The target is hydroxysteroid dehydrogenase-like protein 2 from Sarcoptes scabiei.

Target sequence: MSSKANQFVCKLNHRGLCSQSDATMQIFEKAKPMIDDEMKKKINGTILFQVSGRNYFFKAQEAEPLTIEKVDEAPKADVTMITEEETFLKIATGKTKPAVAFMSGKLKIRGNIELAMRAEVMFKAIQNKGDE

Starting nanobody, numbered sequentially along the chain: QVQLQESGGGLVQAGGSLRLSCAASAADFRLFFIGWYRQAPGKERAAAAAADGNGDSDAADSVKGRFTISRDNAKNTVYLQMNSLKPEDTAVYYCAAVIPGEDNEPYWGQGTQVTVSS

Predicted structure:
Amino acid sequence: MSSKANQFVCKLNHRGLCSQSDATMQIFEKAKPMIDDEMKKKINGTILFQVSGRNYFFKAQEAEPLTIEKVDEAPKADVTMITEEETFLKIATGKTKPAVAFMSGKLKIRGNIELAMRAEVMFKAIQNKGDE
Amino acid sequence: QVQLQESGGGLVQAGGSLRLSCAASAADFRLFFIGWYRQAPGKERAAAAAADGNGDSDAADSVKGRFTISRDNAKNTVYLQMNSLKPEDTAVYYCAAVIPGEDNEPYWGQGTQVTVSS
Repeated sequence: MSSKANQFVCKLNHRGLCSQSDATMQIFEKAKPMIDDEMKKKINGTILFQVSGRNYFFKAQEAEPLTIEKVDEAPKADVTMITEEETFLKIATGKTKPAVAFMSGKLKIRGNIELAMRAEVMFKAIQNKGDE
Repeated sequence: QVQLQESGGGLVQAGGSLRLSCAASAADFRLFFIGWYRQAPGKERAAAAAADGNGDSDAADSVKGRFTISRDNAKNTVYLQMNSLKPEDTAVYYCAAVIPGEDNEPYWGQGTQVTVSS
């Protein structure tokens, strides 16, 4: 009987396998189901997250479905937030607040500041989901 | 267009507390991120604490648990409560305000000296 059940053991062994996973996108995917219609209405706008040079386009417009997409070309957004992945993950897990990251030069914000502040509900949802 | 005035600095013994205040003259104070920086002798100015327009705030890792920033948008004022002070906290403390949606330099106050003696 072959033990092919372990066929992906090498993928568990930490090669760039492997998983090819995008830690930033994993955070967004875990947070997406926690963003209900009230949070979407409260945000009511678009956010471009540029994390270590990668673009993640978050749309929370009241009349459209909520979407979070990794995109190759940066679209126009109501607010753009620019950071490195290490800083993004600290913000997402609650280890750093966005205002401290910004004032330390680790986060840049362009565009609609009030929308950025309303979007903090998404970060708080990410913080709770990160416990799993 | 924005002027910041710090107050509350001074000499304090180790283990003591001080509360700094920063009064701002600014339209739309809520749009600014406001923070406290400090510059110890021979060191670069570094962020100690910051708050956004909604008052969501934190202190930098080096002073977390001892320093607390708070913000009163009705009075255009931000405060830094400094507890359990150590001689290493001796520095000039500056209030700074910046609109994050623009690529501008922060507005700075003139600074207030905090000296913590053994």

All structures and effects described here come from computation, not from experiment.

## Variant 1: F33Y/P100A

In the starting design, the first baseline, Phe33 of CDR1 rests on target Ala99, Phe102 and Ile109, and Pro100 of CDR3 on target Phe102, Ile109 and Ile113. Predicted binding is weaker with F33Y/P100A, so the baseline stays. No reliable binding mode emerges. Adding a hydroxyl and trimming a ring could each disturb this hydrophobic patch.

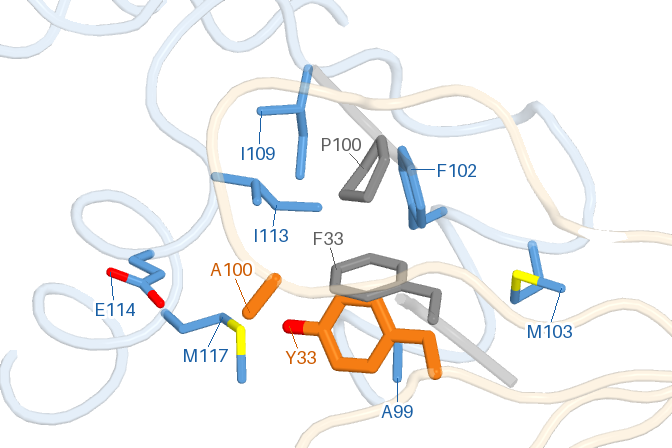
F33Y/P100A near target Ala99, Phe102, Ile109 and Ile113, with old side chains in gray, new ones in orange and target residues in blue. The close-ups each come from a single predicted structure, whose polar contacts are dashed; only those that persist from model to model count as bonds in the text.

## Variant 2: L31S/G53K

Leu31 of CDR1 lies against target Glu114, while Gly53 of CDR2 grazes target Met117. Predicted binding is essentially unchanged by L31S/G53K, and the pair is not kept. Lys53 forms a salt bridge with target Glu114, Ser31 makes no lasting contact, and the nanobody shifts on the surface. Gains and losses may cancel.

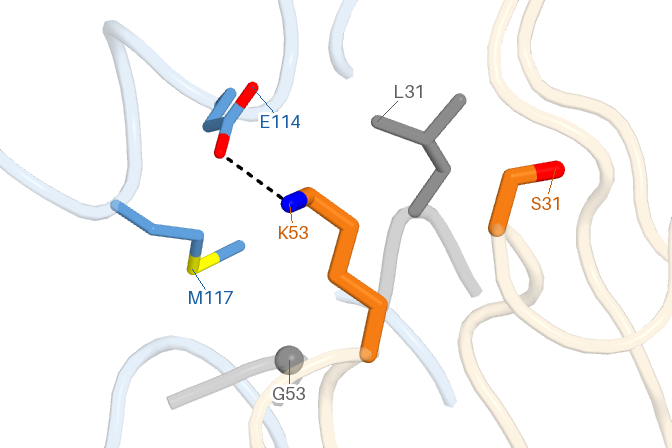
L31S/G53K with target Glu114 and Met117.

## Variant 3: F33I/D56N/S57G

Phe33 sits on target Ala99, Phe102 and Ile109. In CDR2, Asp56 forms a salt bridge with target Lys97 but lies near the like-charged target Glu120, and Ser57 brushes Lys97. F33I/D56N/S57G is predicted to stabilize the complex and becomes the baseline.

Ile33 contacts target Ala99, Phe102 and Met103, Asn56 hydrogen-bonds to target Glu120, and Gly57 remains peripheral. Trading repulsion for a hydrogen bond may outweigh the lost salt bridge, though no substitution is tested alone.

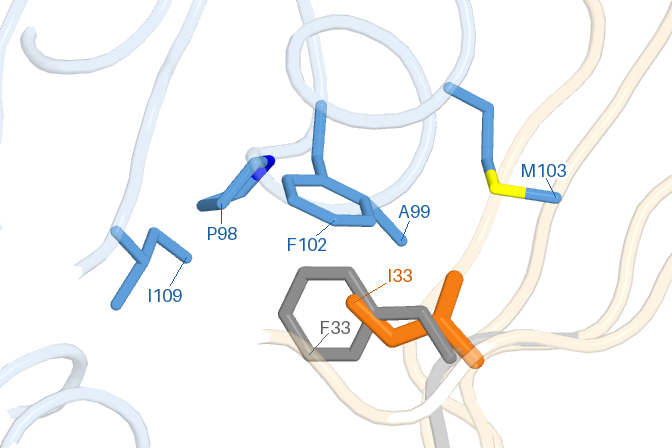
F33I among target Ala99, Phe102, Met103 and Ile109.

## Variant 4: D52F/G57A

Asp52 of CDR2 is close to the negative charge of target Glu120, and Gly57 only skims target Lys97. D52F/G57A is a much poorer predicted binder and is discarded. The model cannot place it with confidence. Any relief from repulsion may be outweighed by the ring's bulk or by lost backbone freedom at 57.

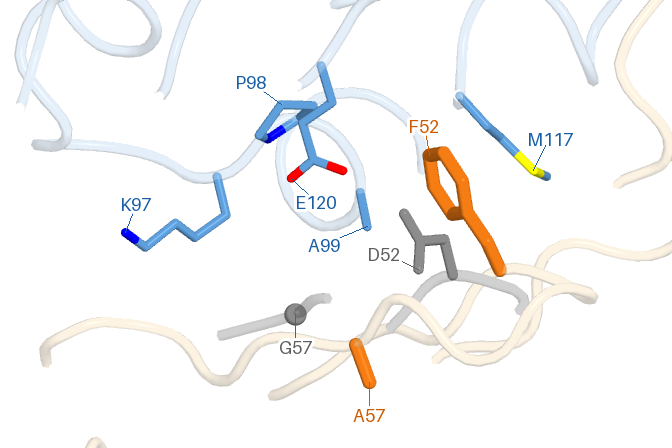
D52F/G57A near target Lys97, Met117 and Glu120.

## Variant 5: L31I/G53N/N54F

Leu31 now has only slight contact with target Glu114, as do Gly53 and Asn54 of CDR2 with target Met117. L31I/G53N/N54F leaves predicted binding about level, and the baseline is retained. Phe54 spreads over target Glu114, Met117 and Arg118, while Ile31 and Asn53 find no stable partner. Pro100 loses target Phe102, which may offset the new packing.

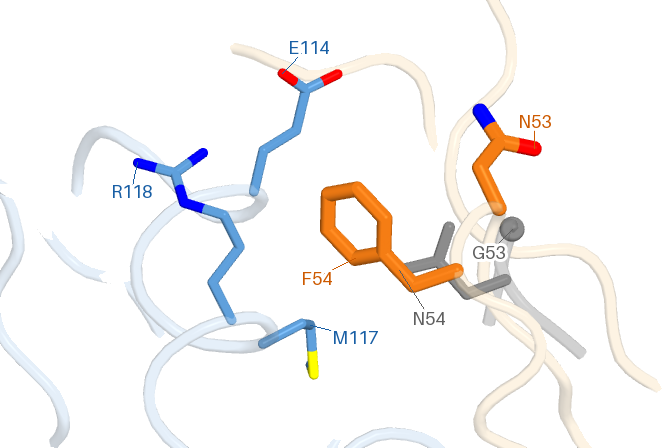
G53N/N54F beside target Glu114, Met117 and Arg118.

## Variant 6: L31R

Leu31 sits at the rim of the interface, just reaching target Glu114. L31R is predicted to destabilize the complex and is dropped. Arg31 forms no salt bridge or other lasting contact, and Pro100 comes away from target Phe102. That loss also occurs in variant 5, so the contacts do not fully explain the decline.

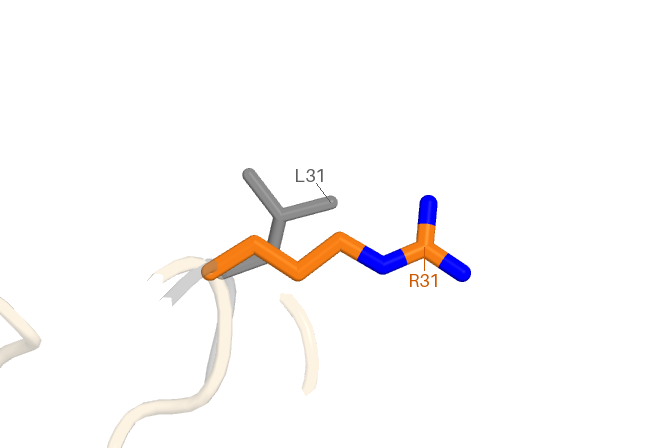
L31R, with the old binder laid onto the new pose and no target residue near enough to draw.

## Variant 7: A51K/G57L/A96L

The small residues Ala51 (CDR2), Gly57 and Ala96 (CDR3) lightly touch target Ala99, Lys97 and Met103, respectively. Predicted binding is far weaker with A51K/G57L/A96L, which is not adopted. It has no well-defined pose. Every substitution adds bulk, so crowding of the interface or the nanobody's own fold is plausible.

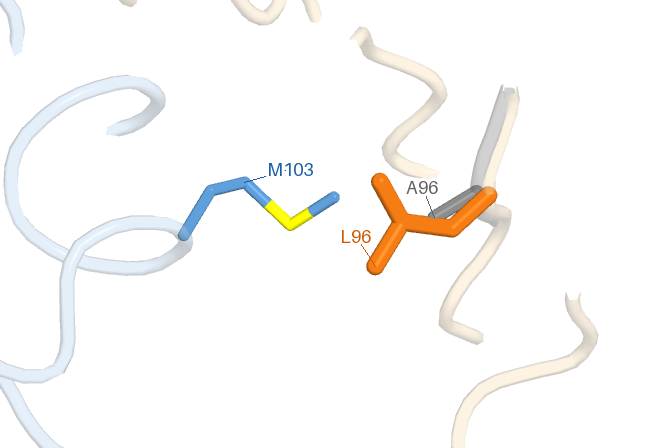
A96L next to target Met103, with the variant laid onto the baseline pose.

## Variant 8: I99P

Ile99 of CDR3 has no persistent target contact in the current baseline. I99P is a better predicted binder and is carried forward. Pro99 itself only grazes target Ile113, but its surroundings rearrange. Ile33 trades target Ala99 for Ile113 and Met117, framework Ala47 reaches target Met103, and Pro100 leaves target Phe102 and Ile113. Proline restricts the backbone, so the benefit probably comes through loop shape.

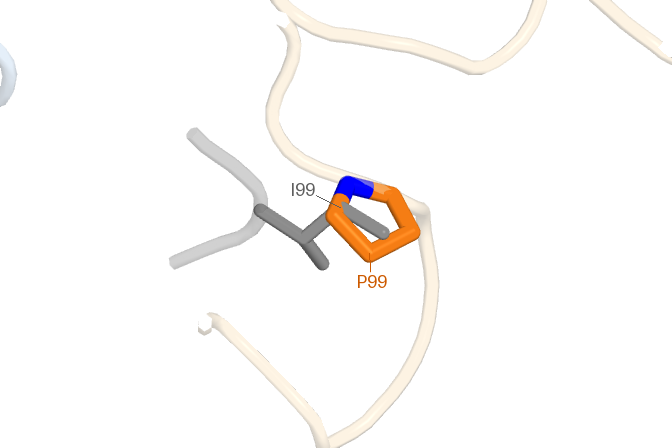
I99P, with no target residue near enough to draw.

## Variant 9: I33E/N56V

Ile33 nestles among target Phe102, Met103, Ile113 and Met117, while Asn56 is loosely in touch with target Ala99, Glu120 and Lys124. I33E/N56V is predicted to destabilize the complex severely and is set aside. No dependable pose is found. Burying a carboxylate among hydrophobic side chains is likely costly, and valine cannot replace the hydrogen-bonding amide at 56.

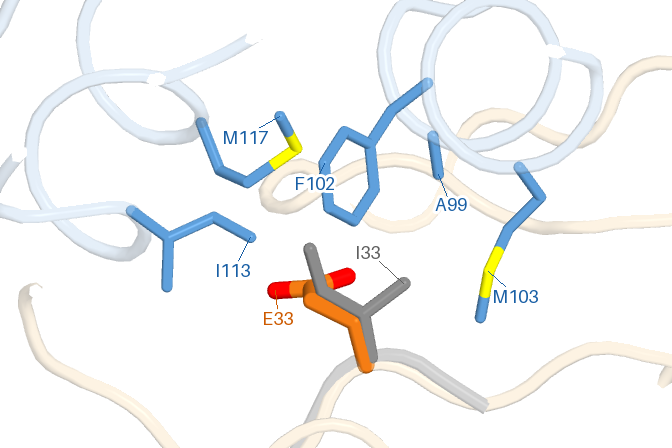
I33E with target Phe102, Met103, Ile113 and Met117, the variant laid onto the baseline pose.

## Variant 10: F32V/G53N

Neither Phe32 of CDR1 nor Gly53 holds a consistent contact with the target. Predicted binding is much stronger with F32V/G53N, which becomes the baseline.

Val32 settles on target Ile113 and Glu114, while Asn53 just reaches Glu114. Ile33 regains target Ala99, Asn56 again hydrogen-bonds to target Glu120, and Val98 of CDR3 moves from target Met103 to Ile113. The compact valine may let CDR1 sit closer, though its effect is not separated from that of Asn53.

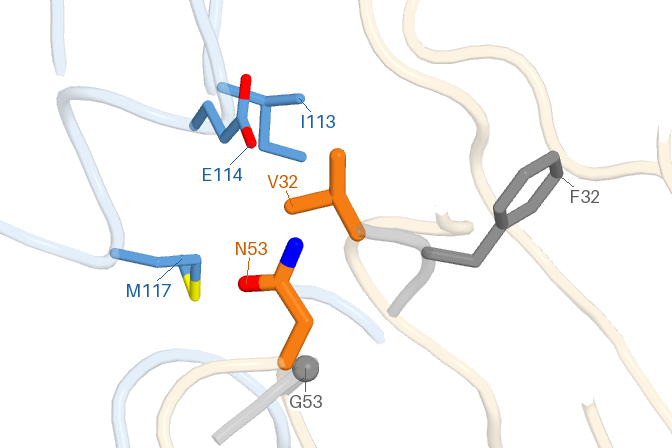
F32V/G53N against target Ile113, Glu114 and Met117.

## Variant 11: N56H/D58N/N104H

Asn56 hydrogen-bonds to target Glu120 and Lys124, and Asp58 of CDR2 brushes target Lys97 and Val100. Asn104 of CDR3 lies on target Phe102 and Ile113 and hydrogen-bonds to the backbone of target Ile109 and Gly111. N56H/D58N/N104H is a far poorer predicted binder, and the baseline stands. Its placement is uncertain. The larger histidine rings probably cannot reproduce the amides' hydrogen-bond geometry.

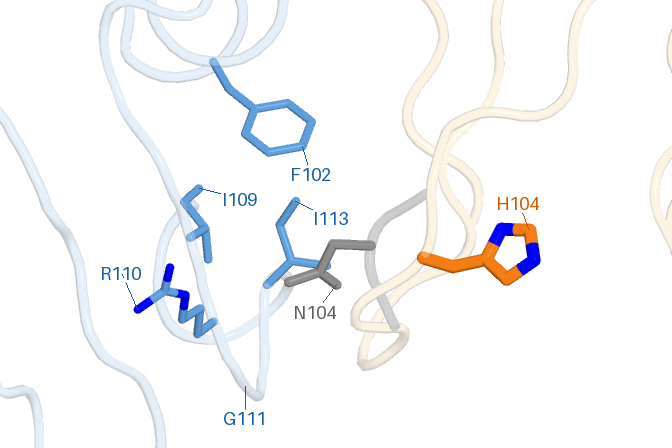
N104H near target Phe102, Ile109, Gly111 and Ile113, with the variant laid onto the baseline pose.

## Variant 12: A50M/D58L/N104V

Ala50 of CDR2 fits against target Ala99, Val100 and Met103. Asp58 borders target Lys97 and Val100, and Asn104 holds the target backbone at Ile109 and Gly111. Predicted binding falls sharply with A50M/D58L/N104V, so it is left behind. No convincing complex forms in the model. Methionine may overfill the space at 50, and valine's side chain cannot make the hydrogen bonds at 104.

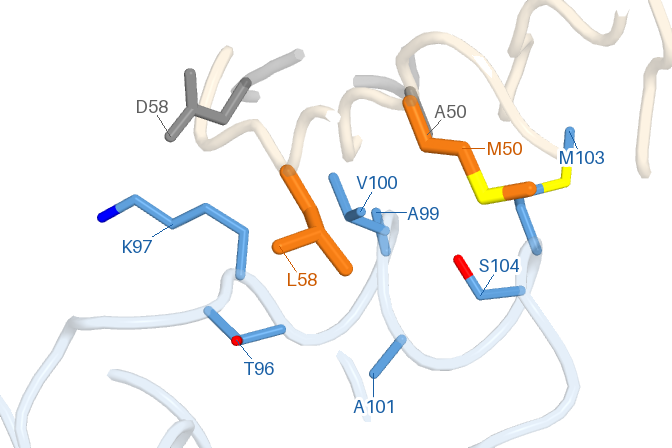
A50M/D58L near target Lys97, Ala99, Val100 and Met103, with the variant laid onto the baseline pose.

## Variant 13: L31I/N54F/P100A

Leu31 has no regular partner, Asn54 skims target Met117 and Arg118, and Pro100 now only grazes target Glu114. L31I/N54F/P100A is predicted to stabilize the complex and is the new baseline.

Phe54 covers target Glu114, Met117 and Arg118, while Ile31 and Ala100 contribute little directly. Arg30 of CDR1 gains a salt bridge and Asn53 a hydrogen bond to target Glu114, and Val32 reaches target Met117. Since Phe54 packs similarly in variant 5 without a gain, context seems to matter. Pro100 may be dispensable here because, unlike in variant 1, it has already left the hydrophobic patch.

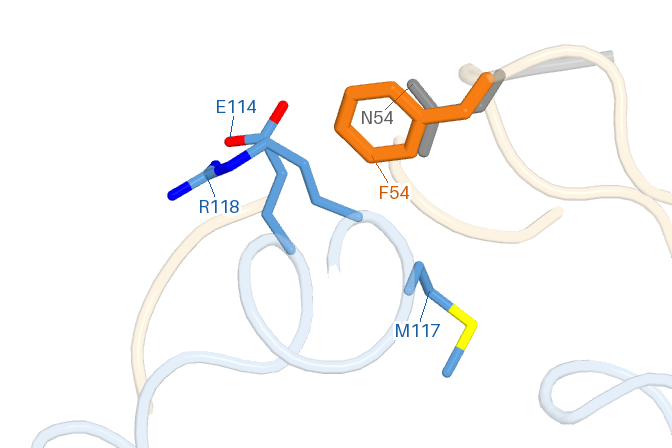
N54F over target Glu114, Met117 and Arg118.

## Variant 14: G35Y/N56R/G101F

Gly35 of CDR1 is just in reach of target Met103, and Gly101 of CDR3 of target Gly111, Asn112 and Ile113. Asn56 hydrogen-bonds to target Glu120 and Lys124. With G35Y/N56R/G101F, predicted binding is much weaker, and nothing is carried forward.

Tyr35 meets target Phe102 and Met103, but Ile33 loses Met103 and Phe101 finds no lasting partner. Arg56 forms a salt bridge with target Glu120 and a hydrogen bond to the backbone of target Met117, yet approaches the positive target Lys124. Repulsion and displaced packing may outweigh the new contacts.

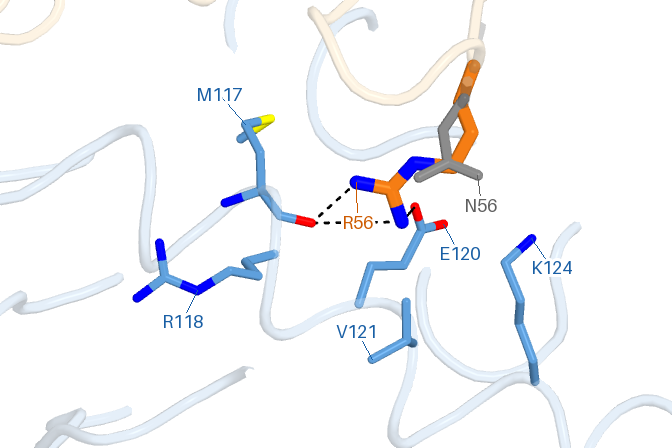
N56R near target Met117, Glu120 and Lys124.

## Variant 15: G57L/D58I/G101M

Gly57 brushes target Lys97, Asp58 rests on that lysine, and Gly101 skirts target Gly111, Asn112 and Ile113. G57L/D58I/G101M is predicted to destabilize the complex greatly, so the baseline is kept.

Ile58 contacts target Lys97 and Ala99, while Leu57 and Met101 stay unengaged. CDR3 gains some contacts, but Ile33 loses target Ala99 and Ile113. Replacing the glycines may distort the loops, and isoleucine offers no negative charge to complement the lysine.

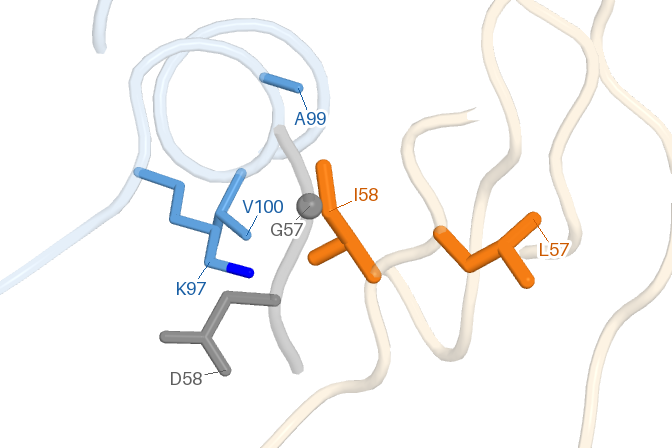
G57L/D58I near target Lys97, Ala99 and Val100.

## Variant 16: V32D/N56H/E102Y

Val32 lies on target Ile113, Glu114 and Met117, Asn56 links target Glu120 and Lys124, and Glu102 of CDR3 touches target Gly111. V32D/N56H/E102Y is a much poorer predicted binder and is not retained. The model settles on no trustworthy pose. Aspartate would put a negative charge against hydrophobic residues and target Glu114, and histidine may again fit badly at 56.

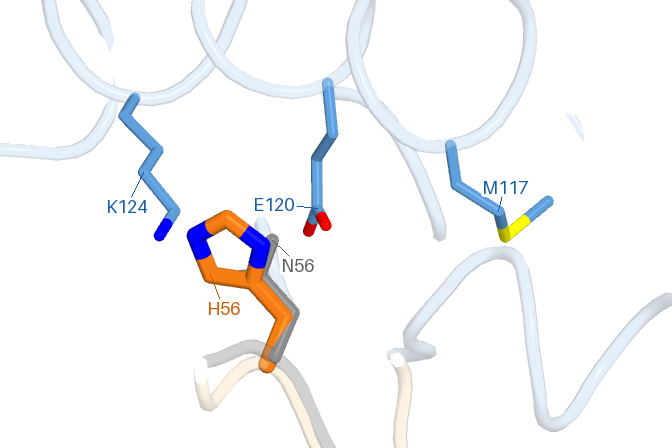
N56H with target Met117, Glu120 and Lys124, the variant laid onto the baseline pose.

## Variant 17: F29L/R30K/E102P

Phe29 of CDR1 has no sustained target contact, Arg30 forms a salt bridge with target Glu114, and Glu102 touches target Gly111. F29L/R30K/E102P makes no real difference to predicted binding, and the baseline remains. Lys30 preserves the salt bridge, while Leu29 and Pro102 hold no contact. Either positive residue seems adequate at 30, and the contact from 102 appears minor.

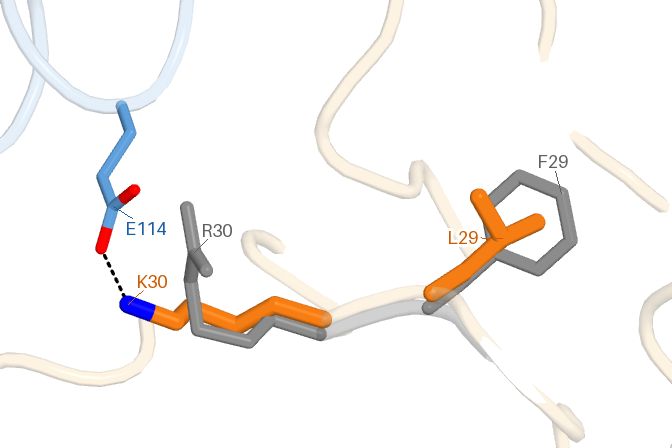
F29L/R30K with target Glu114.

## Variant 18: A51G/N53D

Ala51 lightly touches target Ala99, and Asn53 hydrogen-bonds to target Glu114. Predicted binding is far weaker for A51G/N53D, which is discarded. Gly51 keeps the light contact, but Asp53 replaces the hydrogen bond with a like charge beside target Glu114. Repulsion is the likeliest cause, although glycine could also loosen CDR2.

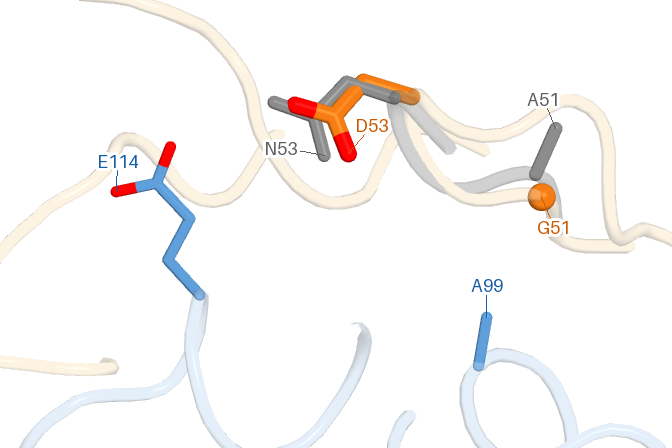
A51G/N53D with target Ala99 and Glu114.

## The final design

The best design is variant 13, which carries L31I/F32V/F33I/G53N/N54F/D56N/S57G/I99P/P100A. It is a far better predicted binder than the start, with a confidently modelled interface.

Final sequence: QVQLQESGGGLVQAGGSLRLSCAASAADFRIVIIGWYRQAPGKERAAAAAADNFGNGDAADSVKGRFTISRDNAKNTVYLQMNSLKPEDTAVYYCAAVPAGEDNEPYWGQGTQVTVSS

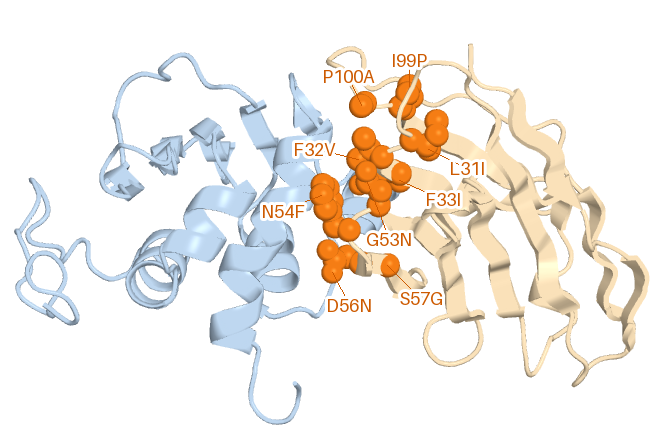
The whole final complex, with the target in pale blue, the binder in pale orange and side chains that differ from the start as orange spheres.

## What the target favors

The predictions favor compact hydrophobic side chains on the patch formed by target Ala99, Val100, Phe102, Met103, Ile113 and Met117. Binder Val32, Ile33, Ala47, Ala50 and Val98 cover it, with framework Tyr37 also hydrogen-bonding to the backbone of target Met103. A large ring fits at the edge, where Phe54 lies over target Met117 and Arg118. Proline at binder position 99 appears to help indirectly.

Around the patch, the predictions favor matched polar groups. Target Glu114 takes arginine or lysine at binder position 30 and a hydrogen bond from Asn53. Neutral Asn56 suits the oppositely charged target Glu120 and Lys124, Asp58 sits by target Lys97, and Asn104 engages the target backbone at Ile109 and Gly111.

The predictions disfavor acidic residues at binder positions 32, 33 and 53, arginine at 31, added bulk at 35, 50, 57 and 101, and replacement of Asn56, Asp58 or Asn104. Apart from L31R, these warnings come from combined substitutions, so the share of each position remains an inference.